# Mutating a minibinder against a Micromonospora helix-turn-helix protein

The target is a helix-turn-helix protein from Micromonospora.

Target sequence: MTQPATLTEVVLGEIRAEMGRQKMTGRAVAEAMGVTHVYVSRRLSGTVPLTLADLDRIAVALSVPVTDLFPRQMASAA

Starting binder: SLKEKIKEFNEIFDYLFDLVKKKIKEKKAKGSSEKLDKIEKEFKSLQKKSKKEIKKIAAKGKNIDAFMIKQLAKIRDIRDKV

Backbone model:
Amino acid sequence: MTQPATLTEVVLGEIRAEMGRQKMTGRAVAEAMGVTHVYVSRRLSGTVPLTLADLDRIAVALSVPVTDLFPRQMASAA
Amino acid sequence: SLKEKIKEFNEIFDYLFDLVKKKIKEKKAKGSSEKLDKIEKEFKSLQKKSKKEIKKIAAKGKNIDAFMIKQLAKIRDIRDKV
């Protein structure tokens, strides 16, 4: 029952899920990116659109391949 | 905006596609296999079909985001097979 989310909504969800898995705060992500916490907060909230460059830097900050931040096949959790 | 959505899809798709393509090439360099050849063929076909189909979907005014999400998930699915 997956649903007609926009690409942006799906990517943001994946970023938040990965941050949760690593217990990584938005502040820690911003620090790793060399930007302000507000910069990250605005993008994670959807207020400001993510760019590909932002995604790449976030992936580096989270130490994951950027492909982990994009839609995946059905989740294994039930 | 239609043009912009297609451009966005192509940029994202090509970026992710290239990352996974490199992984496939690295695995093949360590030892060729029929599985990797099949995966590579599937992956190249995915690129061609996706770029052709996005234009058709956009021209018909259909939901481009849903298509983009589905195709990007296929890239990730192929990565997981490699």

All structures and binding effects described here were computed, and none was measured.

## Helices 1 and 3 of the binder

The first mutant, Y15N in helix 1, had weaker predicted binding than the starting design. Tyrosine had rested against target L52 and V66 while hydrogen-bonding to D56. Asparagine is probably too short to do both, and the mutant could not be placed reliably on the target.

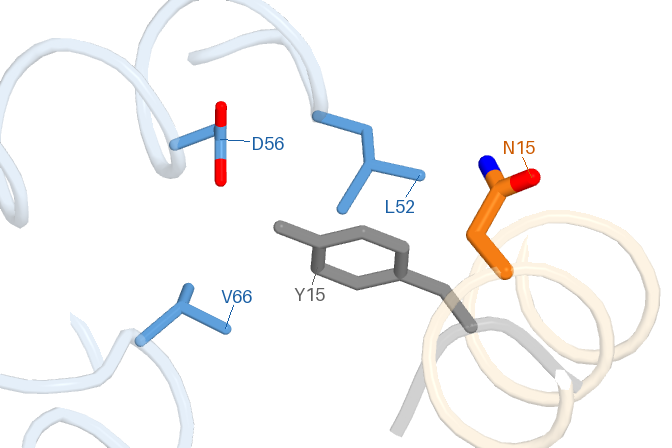
Y15N beside target L52, D56 and V66, with the old side chain gray, the new one orange and target residues blue. These views use one predicted model apiece and draw its polar contacts as dashes; the text goes by what most predictions agree on, which may be fewer bonds.

R79H, in helix 3, strengthened predicted binding and became the incumbent, the design to beat. Histidine gave up arginine's salt bridge to target D68, kept the hydrogen bond to T67, and lay against P65 and T67. A compact ring may suit this patch better than a long, flexible charged chain.

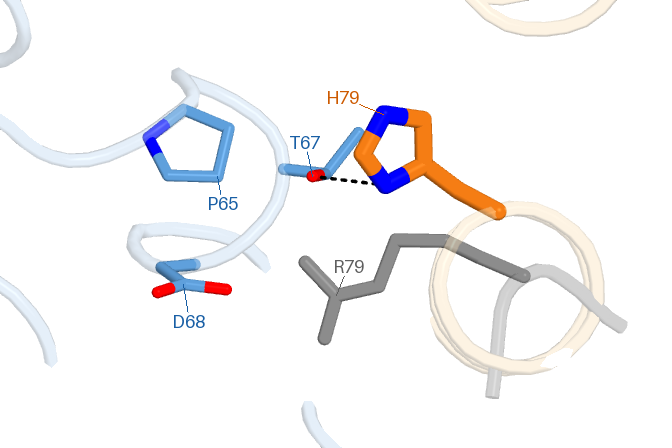
R79H with target P65, T67 and D68.

L72V, also in helix 3, left predicted binding about the same and was not kept. Valine reached the same target residues as leucine, L7, F70 and P71, suggesting that the extra bulk was dispensable.

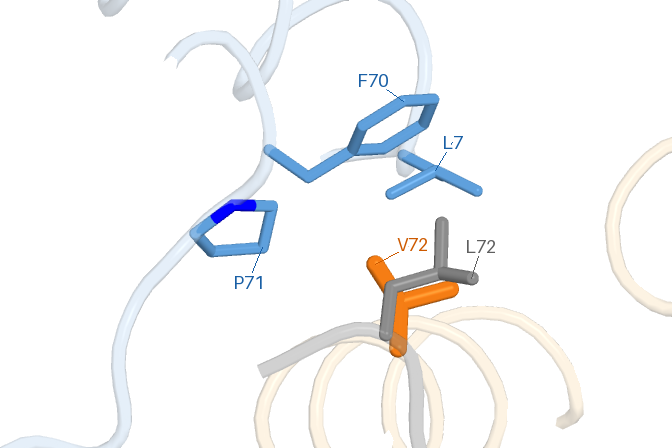
L72V with target L7, F70 and P71.

The calculation strongly disfavored E11D, L16W and N63D together. Binder E11 and N63 had only grazed the target, whereas L16 sat against its F70. Tryptophan may have crowded that site, but the mutant gave no dependable complex to inspect.

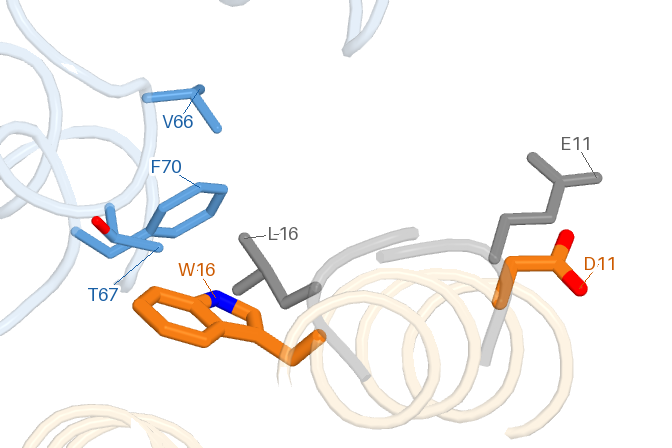
L16W and E11D near target V66, T67 and F70.

With R76Q, predicted binding was far weaker. From helix 3, arginine had formed a salt bridge to target E14 and hydrogen bonds to the backbone of T67, D68 and F70. Glutamine, shorter and neutral, presumably could not sustain this network, and no convincing binding arrangement emerged.

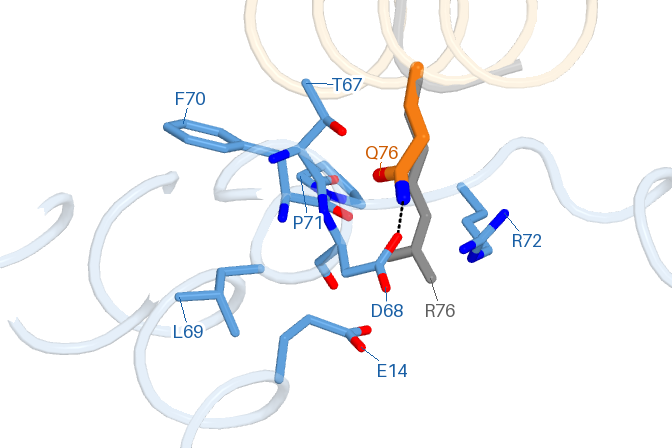
R76Q with target residues including E14, T67, D68 and F70.

Combining F9L, K74E and D77E weakened predicted binding. In helix 3, E77 gained a hydrogen bond to target Q73, which position 74 still only brushed. In helix 1, leucine lost the phenylalanine's contact with target L7. That hydrophobic loss may have mattered, though the mutations were not separated.

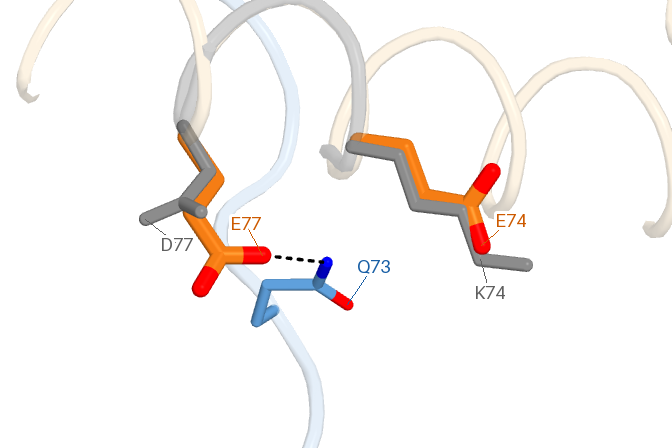
D77E and K74E beside target Q73.

Y15I was disfavored by the calculation. Isoleucine still met target L52 but lost V66 and the hydrogen bond to D56. Taken with Y15N, this suggests that the site needs tyrosine's combination of a long hydrophobic surface and a polar tip.

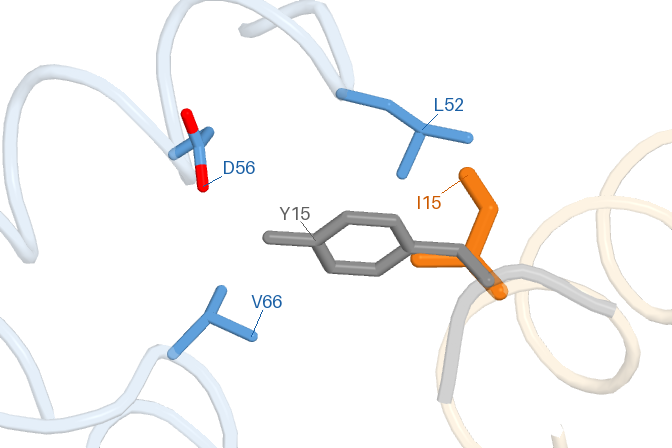
Y15I with target L52, D56 and V66.

Predicted binding fell sharply with Y15A, L16K and R76V. This mutant removed the tyrosine ring, put a charge where leucine had met target F70, and stripped away arginine's hydrogen bonds. It had no reliable placement, and any of these changes could have contributed.

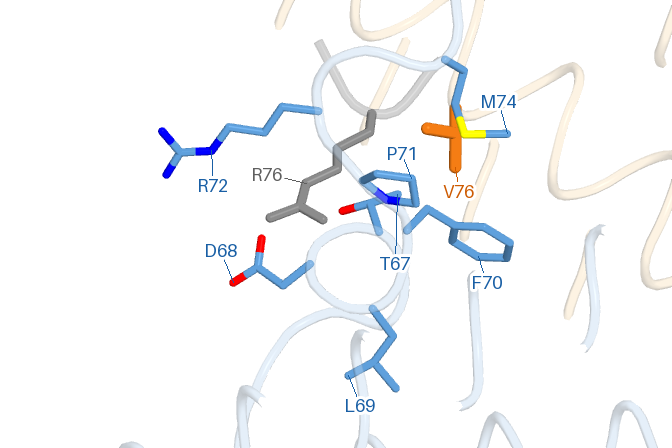
R76V with target residues including T67, D68, F70 and R72.

## Around target L7, V66 and F70

The calculation favored L72A, which became the incumbent. Alanine retained target L7 and P71 but no longer reached F70. Elsewhere, binder I12 traded target F70 for L7, and binder L19 met V66. Perhaps alanine let the helices settle more comfortably, with valine still too large to give the same benefit.

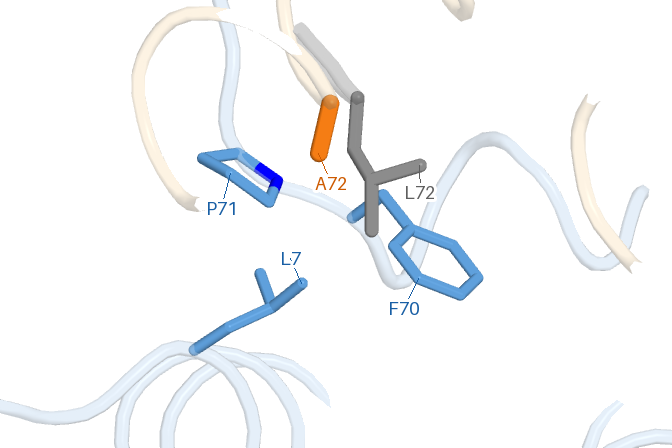
L72A with target L7, F70 and P71.

I12V, in helix 1, made little difference to predicted binding, so the incumbent stayed. Isoleucine had leaned on target L7, while valine merely skimmed L7, L52 and F70. The missing methyl group apparently contributed little.

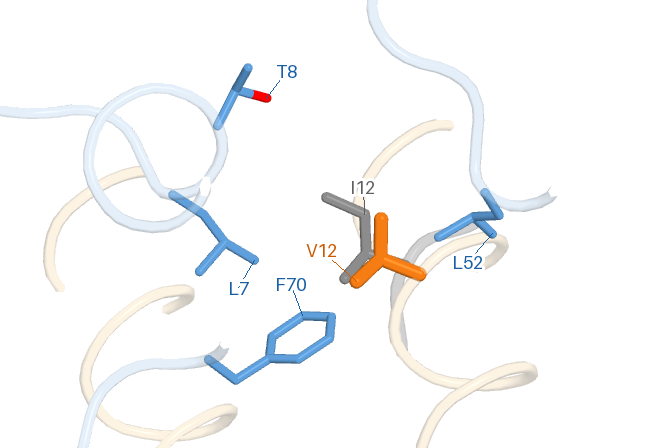
I12V with target L7, T8, L52 and F70.

Predicted binding was also essentially unchanged by N63D, which was set aside. This loop position lost only a glancing contact with target P4. It was therefore unlikely to have caused the earlier decline with E11D and L16W.

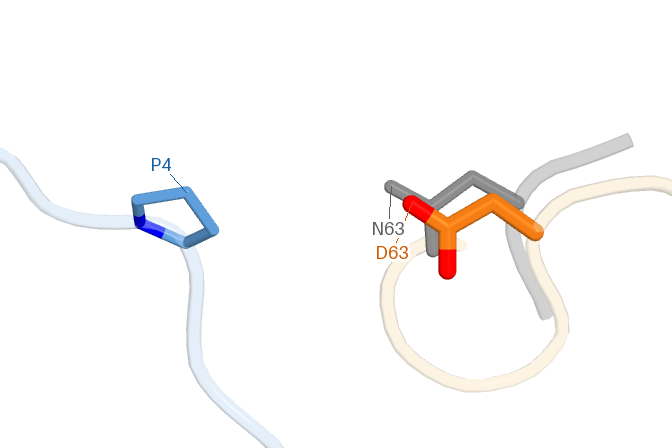
N63D near target P4.

L19V, I39L and E53K together gave stronger predicted binding and were carried forward. Valine in helix 1 preserved the contact with target V66, while positions 39 and 53 in helix 2 had no lasting target contact before or after. Binder I12 regained target F70 and H79 met P65, though other contacts loosened. No single mutation can be credited.

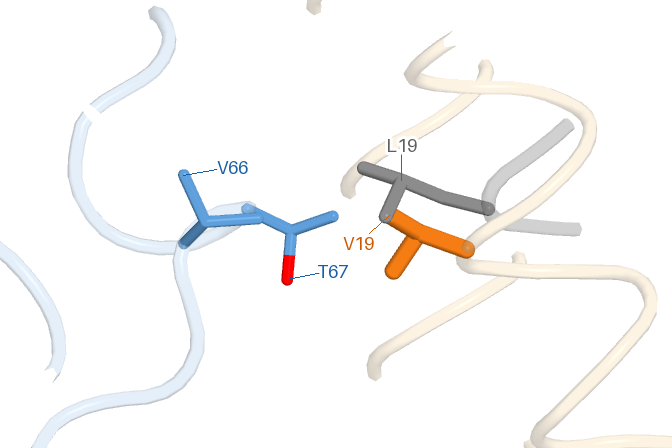
L19V with target V66 and T67.

The mutant carrying I12V, M68V and I69Y had much weaker predicted binding. In helix 3, I69 had nestled among target T6, L7, V10 and P71, but tyrosine kept only V10 and P71. Binder V68 scarcely reached target L7, and V12 traded L7 for L52. Since I12V alone had been neutral, the bulky tyrosine or the β-branched V68, a poor helix former, seemed likelier causes.

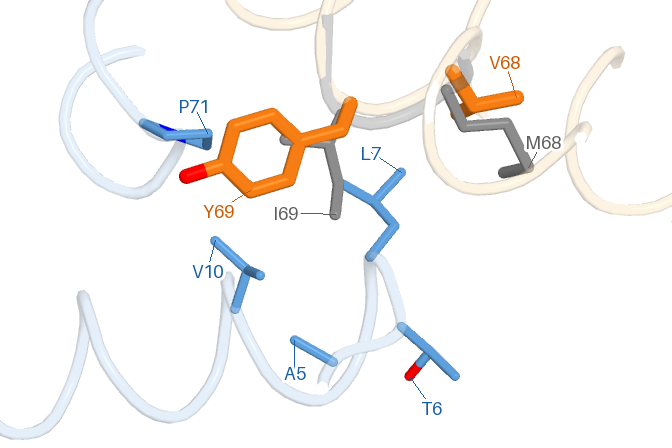
I69Y and M68V with target A5, T6, L7, V10 and P71.

I12V, M68A and D77E were favored by the calculation, making a new incumbent. Binder V12 kept target F70 but lost L7, A68 still touched L7, and E77 maintained a hydrogen bond to Q73. Binder F9 returned to target L7, and I69 added A5. Smaller side chains may have eased the fit around L7, but the gain belongs to the set.

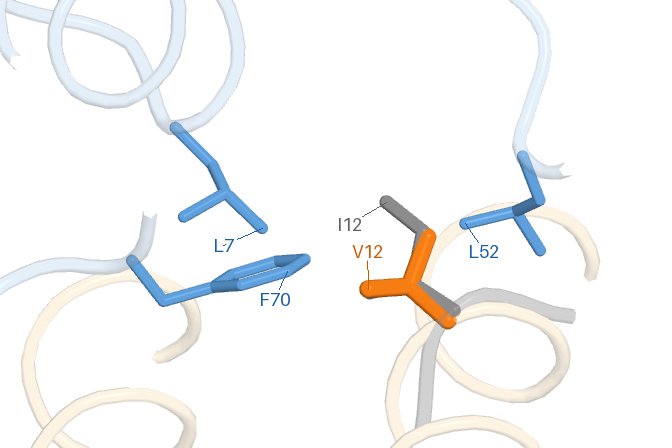
I12V with target L7, L52 and F70.

## The periphery and the patch around target D68

N10S, K23H and K74E made predicted binding far weaker. Positions 10 and 23 in helix 1 stayed clear of the target, and position 74 remained marginal to its Q73. The contacts do not explain the drop. K74E had now appeared in two disfavored mutants, but never alone.

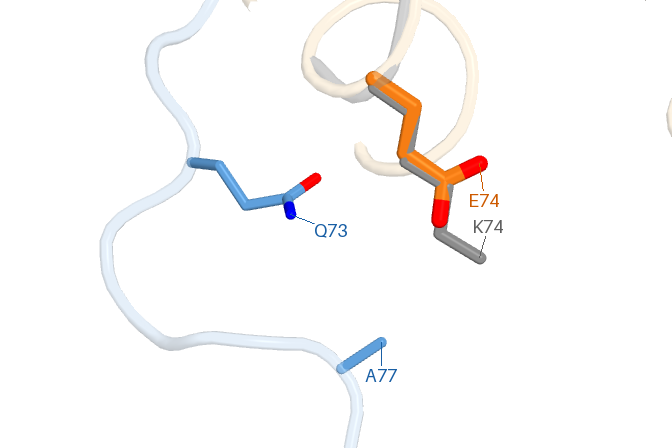
K74E near target Q73 and A77.

Q47Y, in helix 2, was heavily disfavored by the calculation. Neither side chain engaged the target. Binder F9 lost target L7 while H79 gained P65, which hardly accounts for so large a change. An indirect effect on the binder's fold is possible.

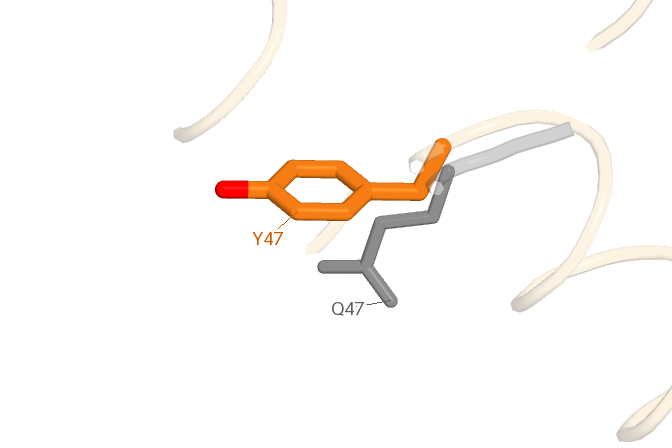
Q47Y, with no target residue close enough to be drawn.

For N63M, R76Y and E77N, predicted binding was much weaker, and the mutant's position on the target was uncertain. Position 63 had been peripheral, but E77 had hydrogen-bonded to target Q73, and R76 had bound the D68 side chain and the backbone of D68 and F70. Losing arginine is a plausible cause, given R76Q.

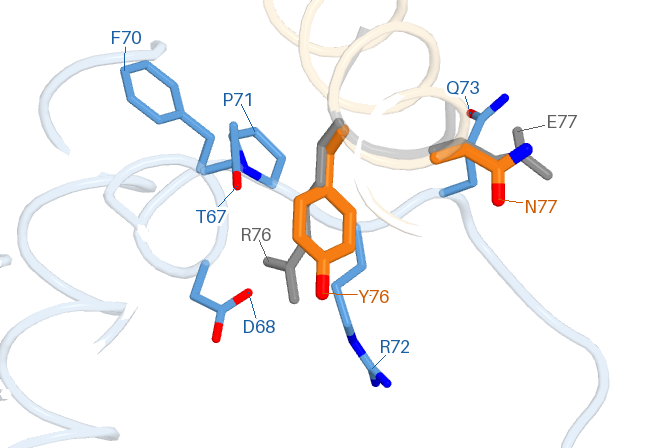
R76Y and E77N, laid onto the earlier design's pose, with target T67, D68, F70, P71, R72 and Q73.

## The resulting design

The best design carried I12V, L19V, I39L, E53K, M68A, L72A, D77E and R79H. Its predicted binding was far stronger than that of the start, and its interface was modelled with confidence.

Final binder: SLKEKIKEFNEVFDYLFDVVKKKIKEKKAKGSSEKLDKLEKEFKSLQKKSKKKIKKIAAKGKNIDAFAIKQAAKIREIHDKV

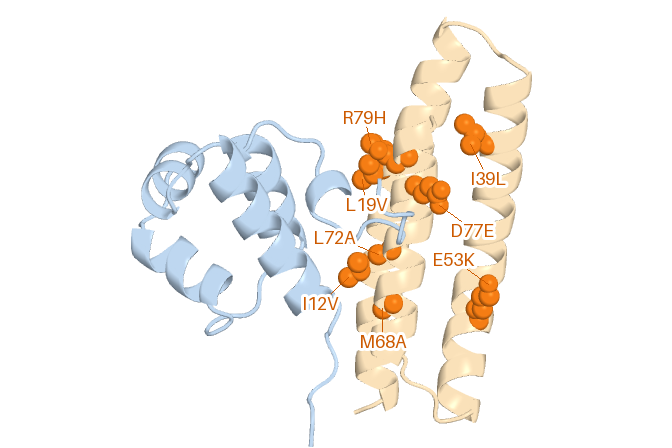
The final complex, with the target pale blue, the binder pale orange and side chains that differ from the start as orange spheres.

## What this target wants

The predictions favor two polar anchors on the binder. Tyrosine at 15 spans target L52 and V66 and reaches D56, while arginine at 76 engages target D68 and the nearby backbone. Every mutant that replaced either was disfavored.

Between them, the calculation prefers hydrophobic side chains of controlled size. Binder F9 meets target L7, V12 and L16 meet F70, and I69 fits among A5, T6, L7, V10 and P71. Alanine suits position 72 and was part of a favored set at 68. At the edge, histidine at 79 is preferred to arginine against target T67, and either acidic residue at 77 can hydrogen-bond to Q73.

The predictions argue against replacing the anchors and, less directly, against tryptophan or lysine at 16 and tyrosine at 69, which were tried only in combinations. Positions away from the interface also need care, since Q47Y sharply weakened predicted binding without a lasting target contact of its own.